# Antibody variants against a Pseudonocardiaceae DUF1508 domain-containing protein

The target sequence, possibly one domain of the full protein: MAVARFQIYRSSASGVTWRFLSANNRSLGQAVGGFPSVDACARAVAELRESLVNSTPALSRDTQLWSWRLRLGGTDLVVSSRRYHRRVQAQYACRSFLDLVGPAPVAAVEHF

The starting antibody Fv: VH: QVQLQESGPGLVKPSQTLSLTCSFSGFSLTTPLTGAGWIRQPSGKGLEWLAYISYSGKTYYNPSLKSRLTISKDTSKNQVSLKITSVTAADTAVYFCARVFRRFGDYWGQGTLVTVSS VL: DIQMTQSTSSLSASVGDRVTITCRASQRISEFLAWYQQKPGKAVKLLIFYAFLLRSGVPSRFSGSGSGTDYTLTISSLQQEDFATYFCQQLYSYPYTFGQGTKLEIK

Co-folded model of the target and the binder:
Amino acid sequence: MAVARFQIYRSSASGVTWRFLSANNRSLGQAVGGFPSVDACARAVAELRESLVNSTPALSRDTQLWSWRLRLGGTDLVVSSRRYHRRVQAQYACRSFLDLVGPAPVAAVEHF
Amino acid sequence: QVQLQESGPGLVKPSQTLSLTCSFSGFSLTTPLTGAGWIRQPSGKGLEWLAYISYSGKTYYNPSLKSRLTISKDTSKNQVSLKITSVTAADTAVYFCARVFRRFGDYWGQGTLVTVSS
Amino acid sequence: DIQMTQSTSSLSASVGDRVTITCRASQRISEFLAWYQQKPGKAVKLLIFYAFLLRSGVPSRFSGSGSGTDYTLTISSLQQEDFATYFCQQLYSYPYTFGQGTKLEIK
Repeated sequence: MAVARFQIYRSSASGVTWRFLSANNRSLGQAVGGFPSVDACARAVAELRESLVNSTPALSRDTQLWSWRLRLGGTDLVVSSRRYHRRVQAQYACRSFLDLVGPAPVAAVEHF
Repeated sequence: QVQLQESGPGLVKPSQTLSLTCSFSGFSLTTPLTGAGWIRQPSGKGLEWLAYISYSGKTYYNPSLKSRLTISKDTSKNQVSLKITSVTAADTAVYFCARVFRRFGDYWGQGTLVTVSS
Repeated sequence: DIQMTQSTSSLSASVGDRVTITCRASQRISEFLAWYQQKPGKAVKLLIFYAFLLRSGVPSRFSGSGSGTDYTLTISSLQQEDFATYFCQQLYSYPYTFGQGTKLEIK
């Protein structure tokens, strides 16, 4: 079993970005957009960690699906990796992310 | 499993210093984004936030009592302490310690009664 | 200091009732708001954090809502074990003040 962790990776849609993986390798949360380099992405993860105590969660609904976001001063720092049919599912997923994200390490970058 | 246990003197005379200790098990006081705090409740009254100490050792105090309060931690013993100097009858209360995670007191002890009486 | 006001000091209700407890802050607190349950002789329990997030292990009949200055705790179908005193707390700025409490009593 892996540990809950940040993973910096290359996405065909977003370029260099990060996601937050559960111990079961499910993506829980991810960056809003991409970054110009691995170093910029790593710096963004470090800045997120420093901002956690001042950030607040939000739930939103688009069409018929719920998502969660983590915001700092109106700016979205994290968006849920999934959408949920019920509000309570998005709420529980958000809480799970908040419980795990503080101590989680950054995993080694994979080139694939 | 996270557990917190307060210990204190029970009875303190006016003008003396009140000393309290909170022992933690099930987590380490050096865990990032976690710390410890003290809250009190006089009989039949509401909760009053007293002090907080972060994992890095920064301290924060209720301004109404700040000159009388000292919070400290001993990470080797996994303990947090509170001292209140120059106590009066107004300091009679149940004293709670709490683990603080992301600002929130997510685990509390059962509390210990301290009575200030001559 | 930010004053937290729970306008109702006590409520009488019956098992099965829907109960709403309110809390008002003297200024905006940006959902840095917690709800706690207190029973005599027991450790205080955190129920809700960030105004609306239910803590793990807390029954789903509890929910929180509100924004800005006005916040509510709702118990959708009251159970025997829910008779207790409920406090809100703001965690926006030091000192992290509490409301005076709302005691929920059996009718």

Antibody residues carry H: or L: for the heavy or light chain, and target residues have no prefix. Numbering is sequential along each chain.

The site has two parts: a stretch from Leu52 to Leu59 that runs out of a helix into a strand, and a second helix bearing Gln91, Arg95 and Leu98. The heavy chain covers Leu52 to Asn54, while the light chain spans the strand and the second helix, mostly through CDR-L2.

Every structure and binding effect here is predicted by computation, not measured. Each trial is compared with the parent, the best design up to that point.

## Trial 1

H:Phe104 to Ala, in CDR-H3, is paired with L:Arg55 to Gln, in CDR-L2. The phenylalanine has no stable target contact, and the arginine only grazes Arg95. The result is a large predicted loss, with no reliable model of the complex. Direct contacts do not explain it, though either residue might support its loop.

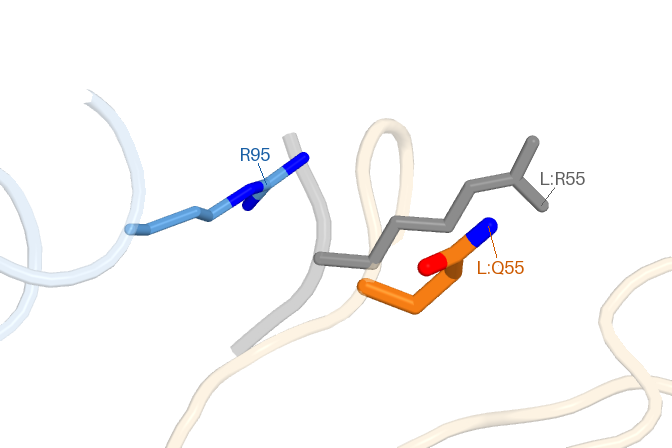
L:Arg55 to Gln near Arg95, with the old side chain gray, the new one orange and the target blue. Only one of the repeated predictions is pictured each time, with dashes for its possible hydrogen bonds; the text goes by what most predictions agree on, which may be fewer bonds.

## Trial 2

L:Ser56 to Tyr enlarges a CDR-L2 residue that just reaches Arg95. This gives a predicted loss, and the antibody's placement becomes uncertain. So light a contact offers little explanation.

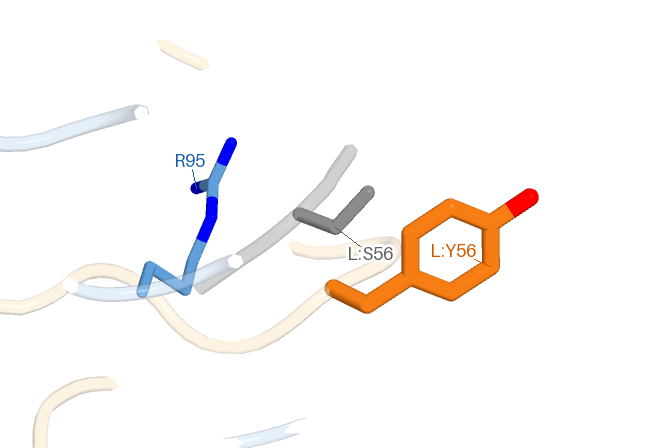
L:Ser56 to Tyr beside Arg95.

## Trial 3

Two aromatics change, L:Phe32 to His and L:Phe52 to Leu. The first, in CDR-L1, rests on Asn54 and Thr56, and the second, in CDR-L2, covers Pro57 and Leu59. A large predicted loss follows, without a dependable pose. Less hydrophobic surface against the strand is a plausible cause, but the two effects cannot be separated.

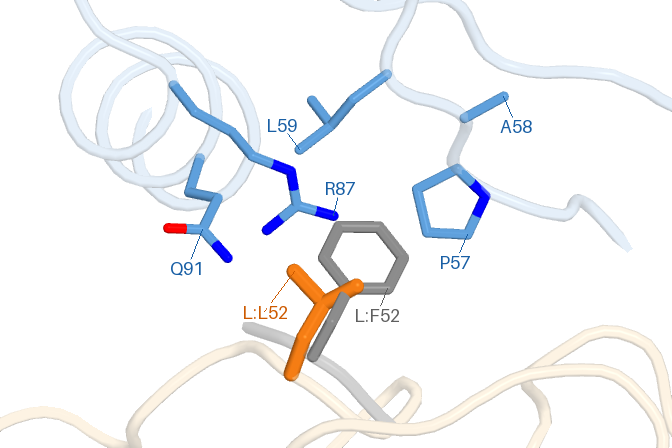
L:Phe52 to Leu with Pro57, Leu59 and Gln91.

## Trial 4

L:Tyr50 to Ile comes with L:Arg55 to Trp. The CDR-L2 tyrosine lies across Thr56, Pro57 and Leu98, while the arginine brushes Arg95. The predicted loss is large, and the binding mode is unresolved. A branched isoleucine may fail to bridge strand and helix as the ring does, though the bulky tryptophan could also contribute.

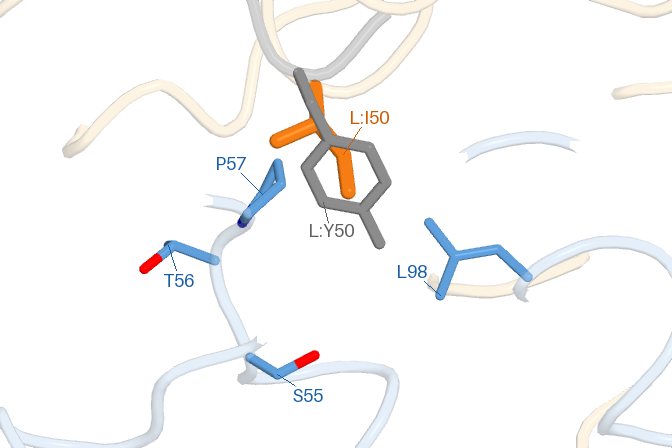
L:Tyr50 to Ile among Thr56, Pro57 and Leu98.

## Trial 5

L:Phe32 to Tyr adds a hydroxyl to the ring over Asn54 and Thr56, and L:Ser56 to Gln lengthens a side chain that skims Arg95. Together they bring a large predicted loss. With no trustworthy pose, it is unclear which is responsible.

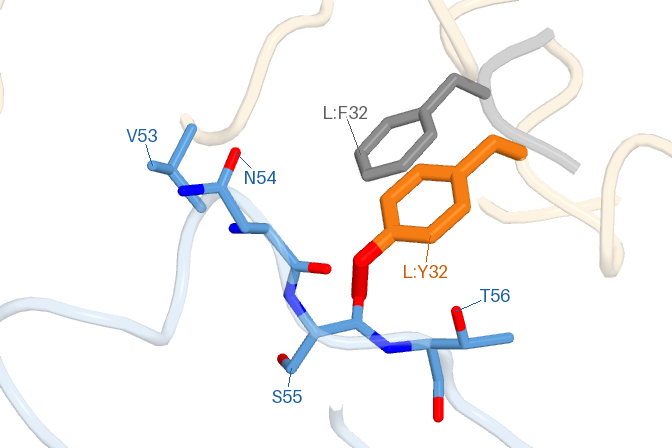
L:Phe32 to Tyr alongside Val53 through Thr56.

## Trial 6

The replacements are L:Tyr50 to Met and L:Arg55 to Thr, removing the ring on Thr56, Pro57 and Leu98 and the charge near Arg95. The pair shows a predicted loss and cannot be placed with confidence. Flexible methionine may be a poor substitute for a flat ring, although neither change is tested alone.

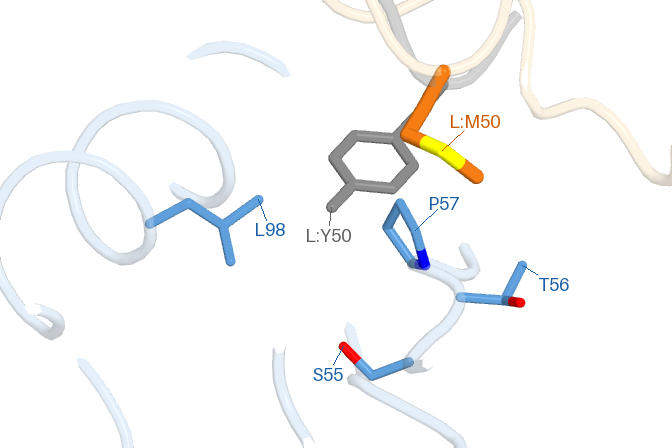
L:Tyr50 to Met with Thr56, Pro57 and Leu98.

## Trial 7

CDR-H3 takes H:Phe101 to Val and H:Arg103 to Trp. The phenylalanine grazes Leu98, while the arginine lies against Val53 and hydrogen bonds to its backbone and to Asn54. There is a large predicted loss, with no settled pose. Tryptophan probably cannot reproduce the arginine's hydrogen bonds, and valine may add to the cost.

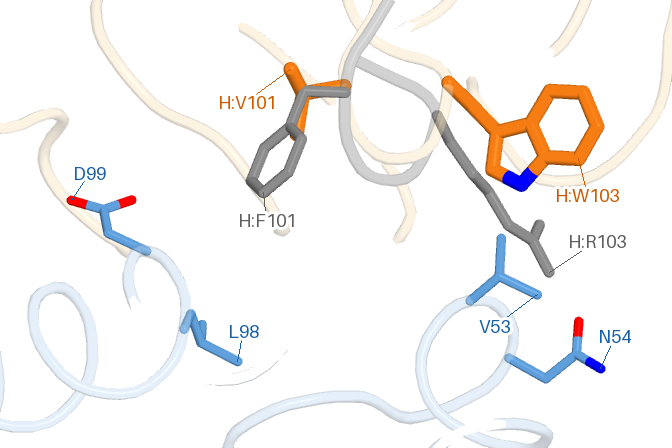
H:Arg103 to Trp and H:Phe101 to Val, overlaid on the parent's pose, with Val53, Asn54 and Leu98.

## Trial 8

L:Leu54 to Tyr alters a CDR-L2 residue whose backbone hydrogen bonds to Arg95. This alone produces a large predicted loss and leaves the pose in doubt. Tyrosine has the same backbone atoms, so the larger side chain may disturb the loop that positions them.

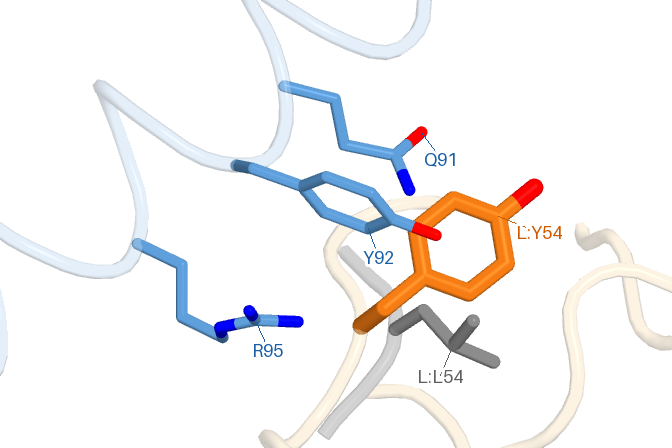
L:Leu54 to Tyr, overlaid on the parent's pose, near Gln91, Tyr92 and Arg95.

## Trial 9

H:Phe101 to Tyr puts a hydroxyl on the ring that grazes Leu98. It yields a predicted gain, and the variant becomes the parent. The tyrosine hydrogen bonds to the backbone of Leu98 and Gly102 and rests against Gly102. The hydroxyl likely satisfies backbone groups left exposed where the helix ends.

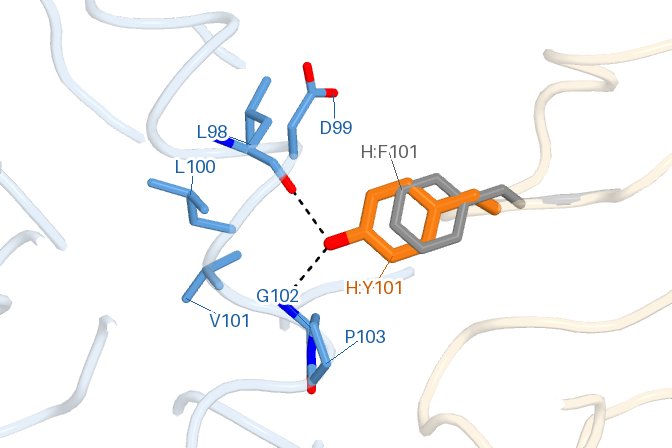
H:Phe101 to Tyr beside Leu98 through Pro103.

## Trial 10

H:Thr34 to Tyr changes a CDR-H1 residue with no lasting target contact, and H:Tyr101 to Phe removes the hydroxyl bonded to Leu98 and Gly102. The outcome is a predicted loss. H:Phe101 contacts Leu98 without those bonds, and H:Tyr34 hardly reaches Asp99. H:Leu33 also leaves Leu52, and L:Ser56 leaves Arg95. Given trial 9, the missing hydroxyl is the simplest explanation.

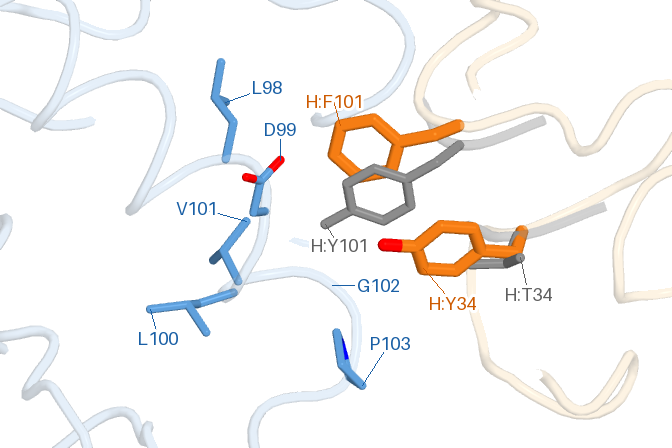
H:Tyr101 to Phe and H:Thr34 to Tyr with Leu98, Asp99 and Gly102.

## Trial 11

H:Ser56 to Lys, in CDR-H2, accompanies L:Glu31 to Thr, in CDR-L1. Neither original residue touches the target consistently. A predicted gain carries both replacements forward. The lysine forms a salt bridge with Glu50 and the threonine brushes Thr56, while H:Arg102 loses contact with Leu98. The new charge pair is a likely contributor, but it is not isolated.

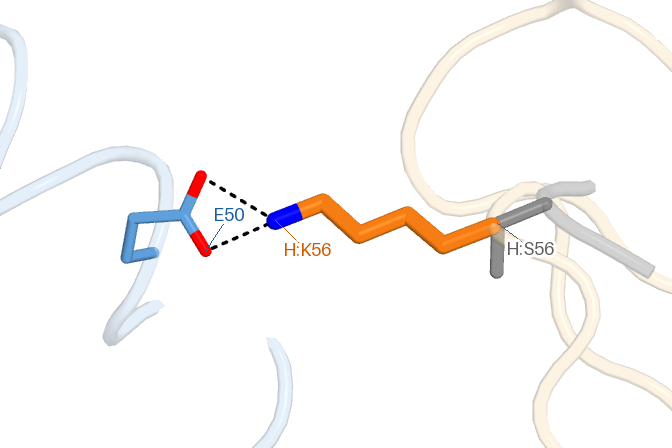
H:Ser56 to Lys with Glu50.

## Trial 12

H:Arg102 to Leu is combined with L:Phe52 to Trp. The CDR-H3 arginine lies on Leu52 and hydrogen bonds to its backbone and to Ser55, while the phenylalanine covers Pro57, Leu59 and Gln91. The predicted gain is large, and this design is the new parent.

The leucine sits against Leu52 and Val53. The tryptophan keeps the old ring's contacts, adds Ala58 and hydrogen bonds through its own backbone to Gln91. Its neighbor L:Leu53 also picks up Arg95. Fuller coverage of two hydrophobic patches seems to outweigh the lost hydrogen bonds, though each replacement's share is unknown.

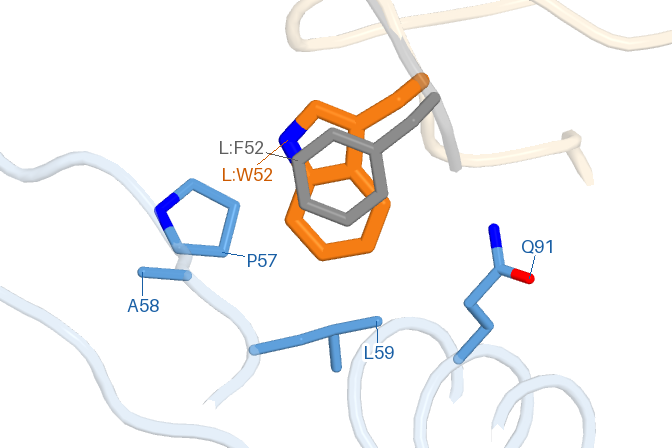
L:Phe52 to Trp with Pro57, Ala58, Leu59 and Gln91.

## Trial 13

L:Thr31 to Leu changes a marginal contact with Thr56, and L:Leu53 to Phe enlarges a CDR-L2 residue set among Pro57, Gln91, Cys94 and Arg95. The variant shows a predicted loss. The phenylalanine keeps those partners, and L:Leu31 grazes Pro57. However, L:Trp52 loses Pro57 and Ala58, and L:Tyr50 loses Thr56. The new ring may crowd its neighbors, at a cost that fresh contacts elsewhere, with Ser55, Leu98 and Gly102, do not repay.

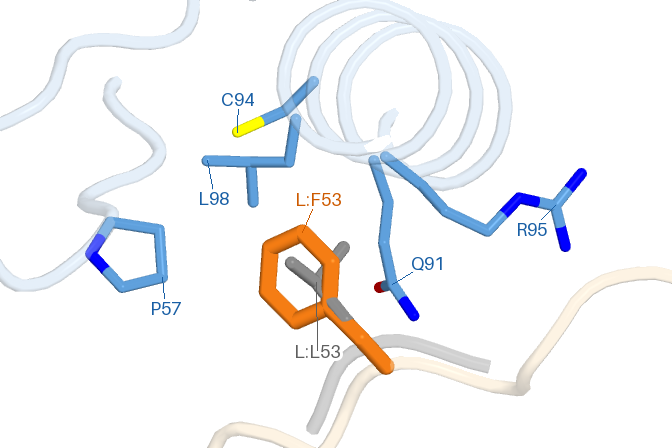
L:Leu53 to Phe among Pro57, Gln91, Cys94 and Arg95.

## Trial 14

L:Ser56 to Tyr returns, now in a parent whose serine rests on Arg95. Predicted binding is essentially unchanged, and the parent stays. Tyrosine meets the same arginine and adds no partner. The loss in trial 2 therefore seems to depend on the surrounding interface.

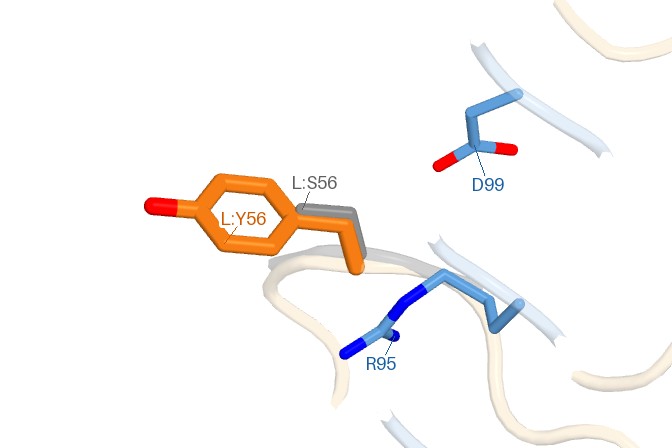
L:Ser56 to Tyr with Arg95 and Asp99.

## Trial 15

H:Leu33 to Gly removes a CDR-H1 side chain lying on Leu52 and Gly102, and L:Arg55 to Gln changes one that skims Arg95. Neither a gain nor a loss is predicted, so the parent is kept. Glycine loses both contacts, glutamine still skims Arg95, and L:Ser56 slips off it. New contacts from H:Pro32 to Pro103 and H:Leu102 to Leu98 may compensate.

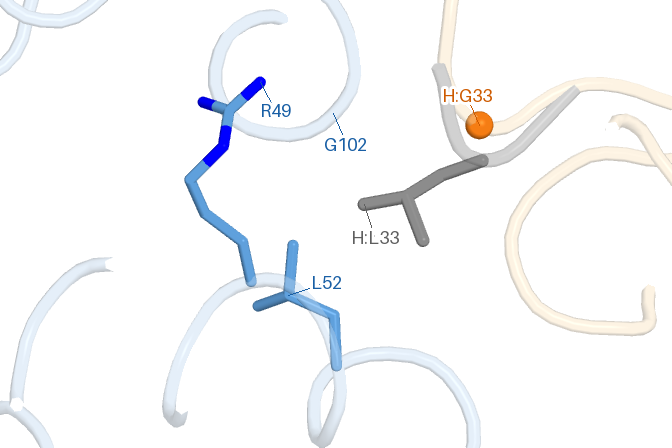
H:Leu33 to Gly near Arg49, Leu52 and Gly102.

## Trial 16

L:Phe32 to Tyr, on the ring over Asn54 and Thr56, is now tried alone. Predicted binding stays about level, and phenylalanine is retained. Tyrosine keeps Thr56 and trades packing against Asn54 for a hydrogen bond to its backbone, apparently an even exchange. The loss in trial 5 may thus reflect the accompanying glutamine or the earlier parent.

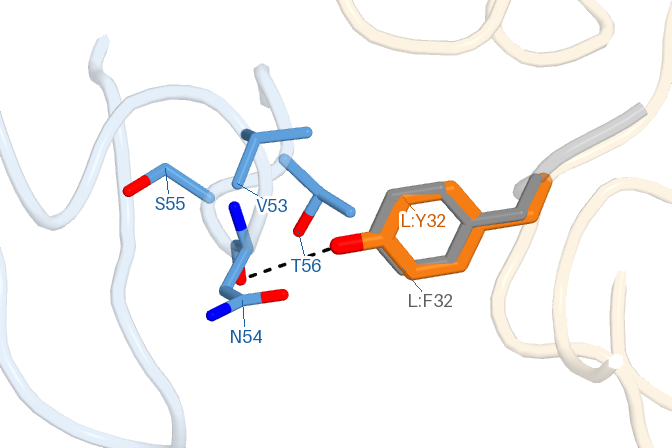
L:Phe32 to Tyr with Asn54, Ser55 and Thr56.

## Trial 17

L:Tyr50 to Pro removes the ring across Thr56, Pro57 and Leu98, while L:Leu54 to Tyr changes the residue whose backbone bonds to Arg95. A large predicted loss results, with no credible pose. The second replacement was costly alone in trial 8, and proline may further distort CDR-L2.

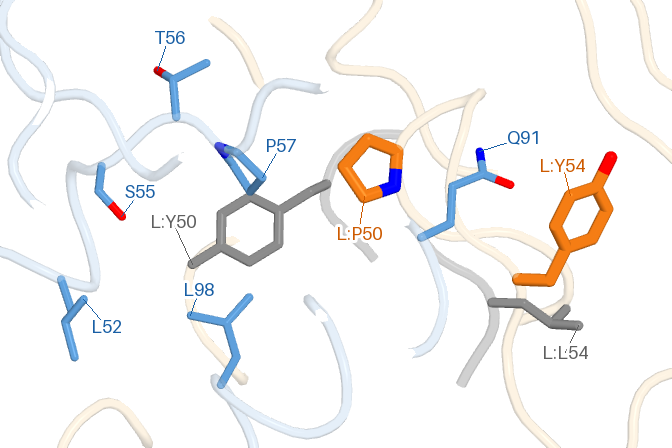
L:Tyr50 to Pro and L:Leu54 to Tyr with Thr56, Pro57, Gln91 and Leu98.

## What the target asks of a binder

The best design comes from trial 12, with a large predicted gain over the start and a confidently modelled interface. It carries H:Ser56 to Lys, H:Phe101 to Tyr, H:Arg102 to Leu, L:Glu31 to Thr and L:Phe52 to Trp.

Its sequence: VH: QVQLQESGPGLVKPSQTLSLTCSFSGFSLTTPLTGAGWIRQPSGKGLEWLAYISYKGKTYYNPSLKSRLTISKDTSKNQVSLKITSVTAADTAVYFCARVYLRFGDYWGQGTLVTVSS VL: DIQMTQSTSSLSASVGDRVTITCRASQRISTFLAWYQQKPGKAVKLLIFYAWLLRSGVPSRFSGSGSGTDYTLTISSLQQEDFATYFCQQLYSYPYTFGQGTKLEIK

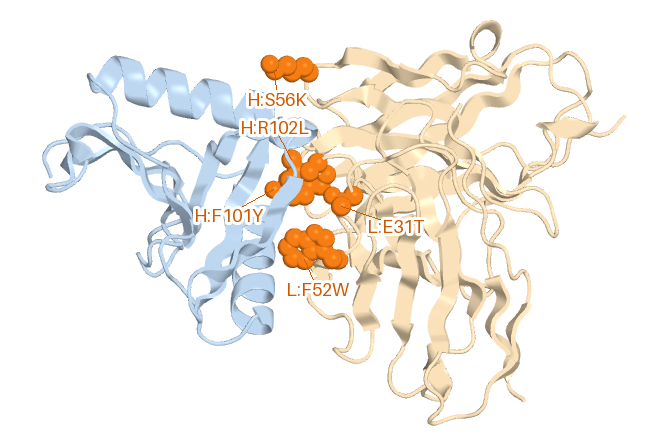
The final complex, with the target pale blue, the antibody pale orange and side chains that differ from the start as orange spheres.

In the light chain, the predictions favor broad aromatics, L:Tyr50 and L:Trp52, over the strand around Pro57. Leucine suits L:53, between strand and helix, and L:54, whose backbone holds Arg95.

In the heavy chain, they favor the hydroxyl of H:Tyr101 at the helix end, hydrophobic H:Leu102 on Leu52 and Val53, the hydrogen bond donors of H:Arg103 at Val53 and Asn54, and positive H:Lys56 opposite Glu50. Of all these preferences, only H:Tyr101 and L:Leu54 rest on single replacements.

In the best design, tyrosine at L:32 or L:56, or glycine at H:33 with glutamine at L:55, is tolerated without predicted benefit. The predictions argue against tyrosine at L:54 and, on paired evidence, against a ring at L:53, non-aromatic residues at L:50 or L:52, and giving up H:Arg103 or H:Phe104.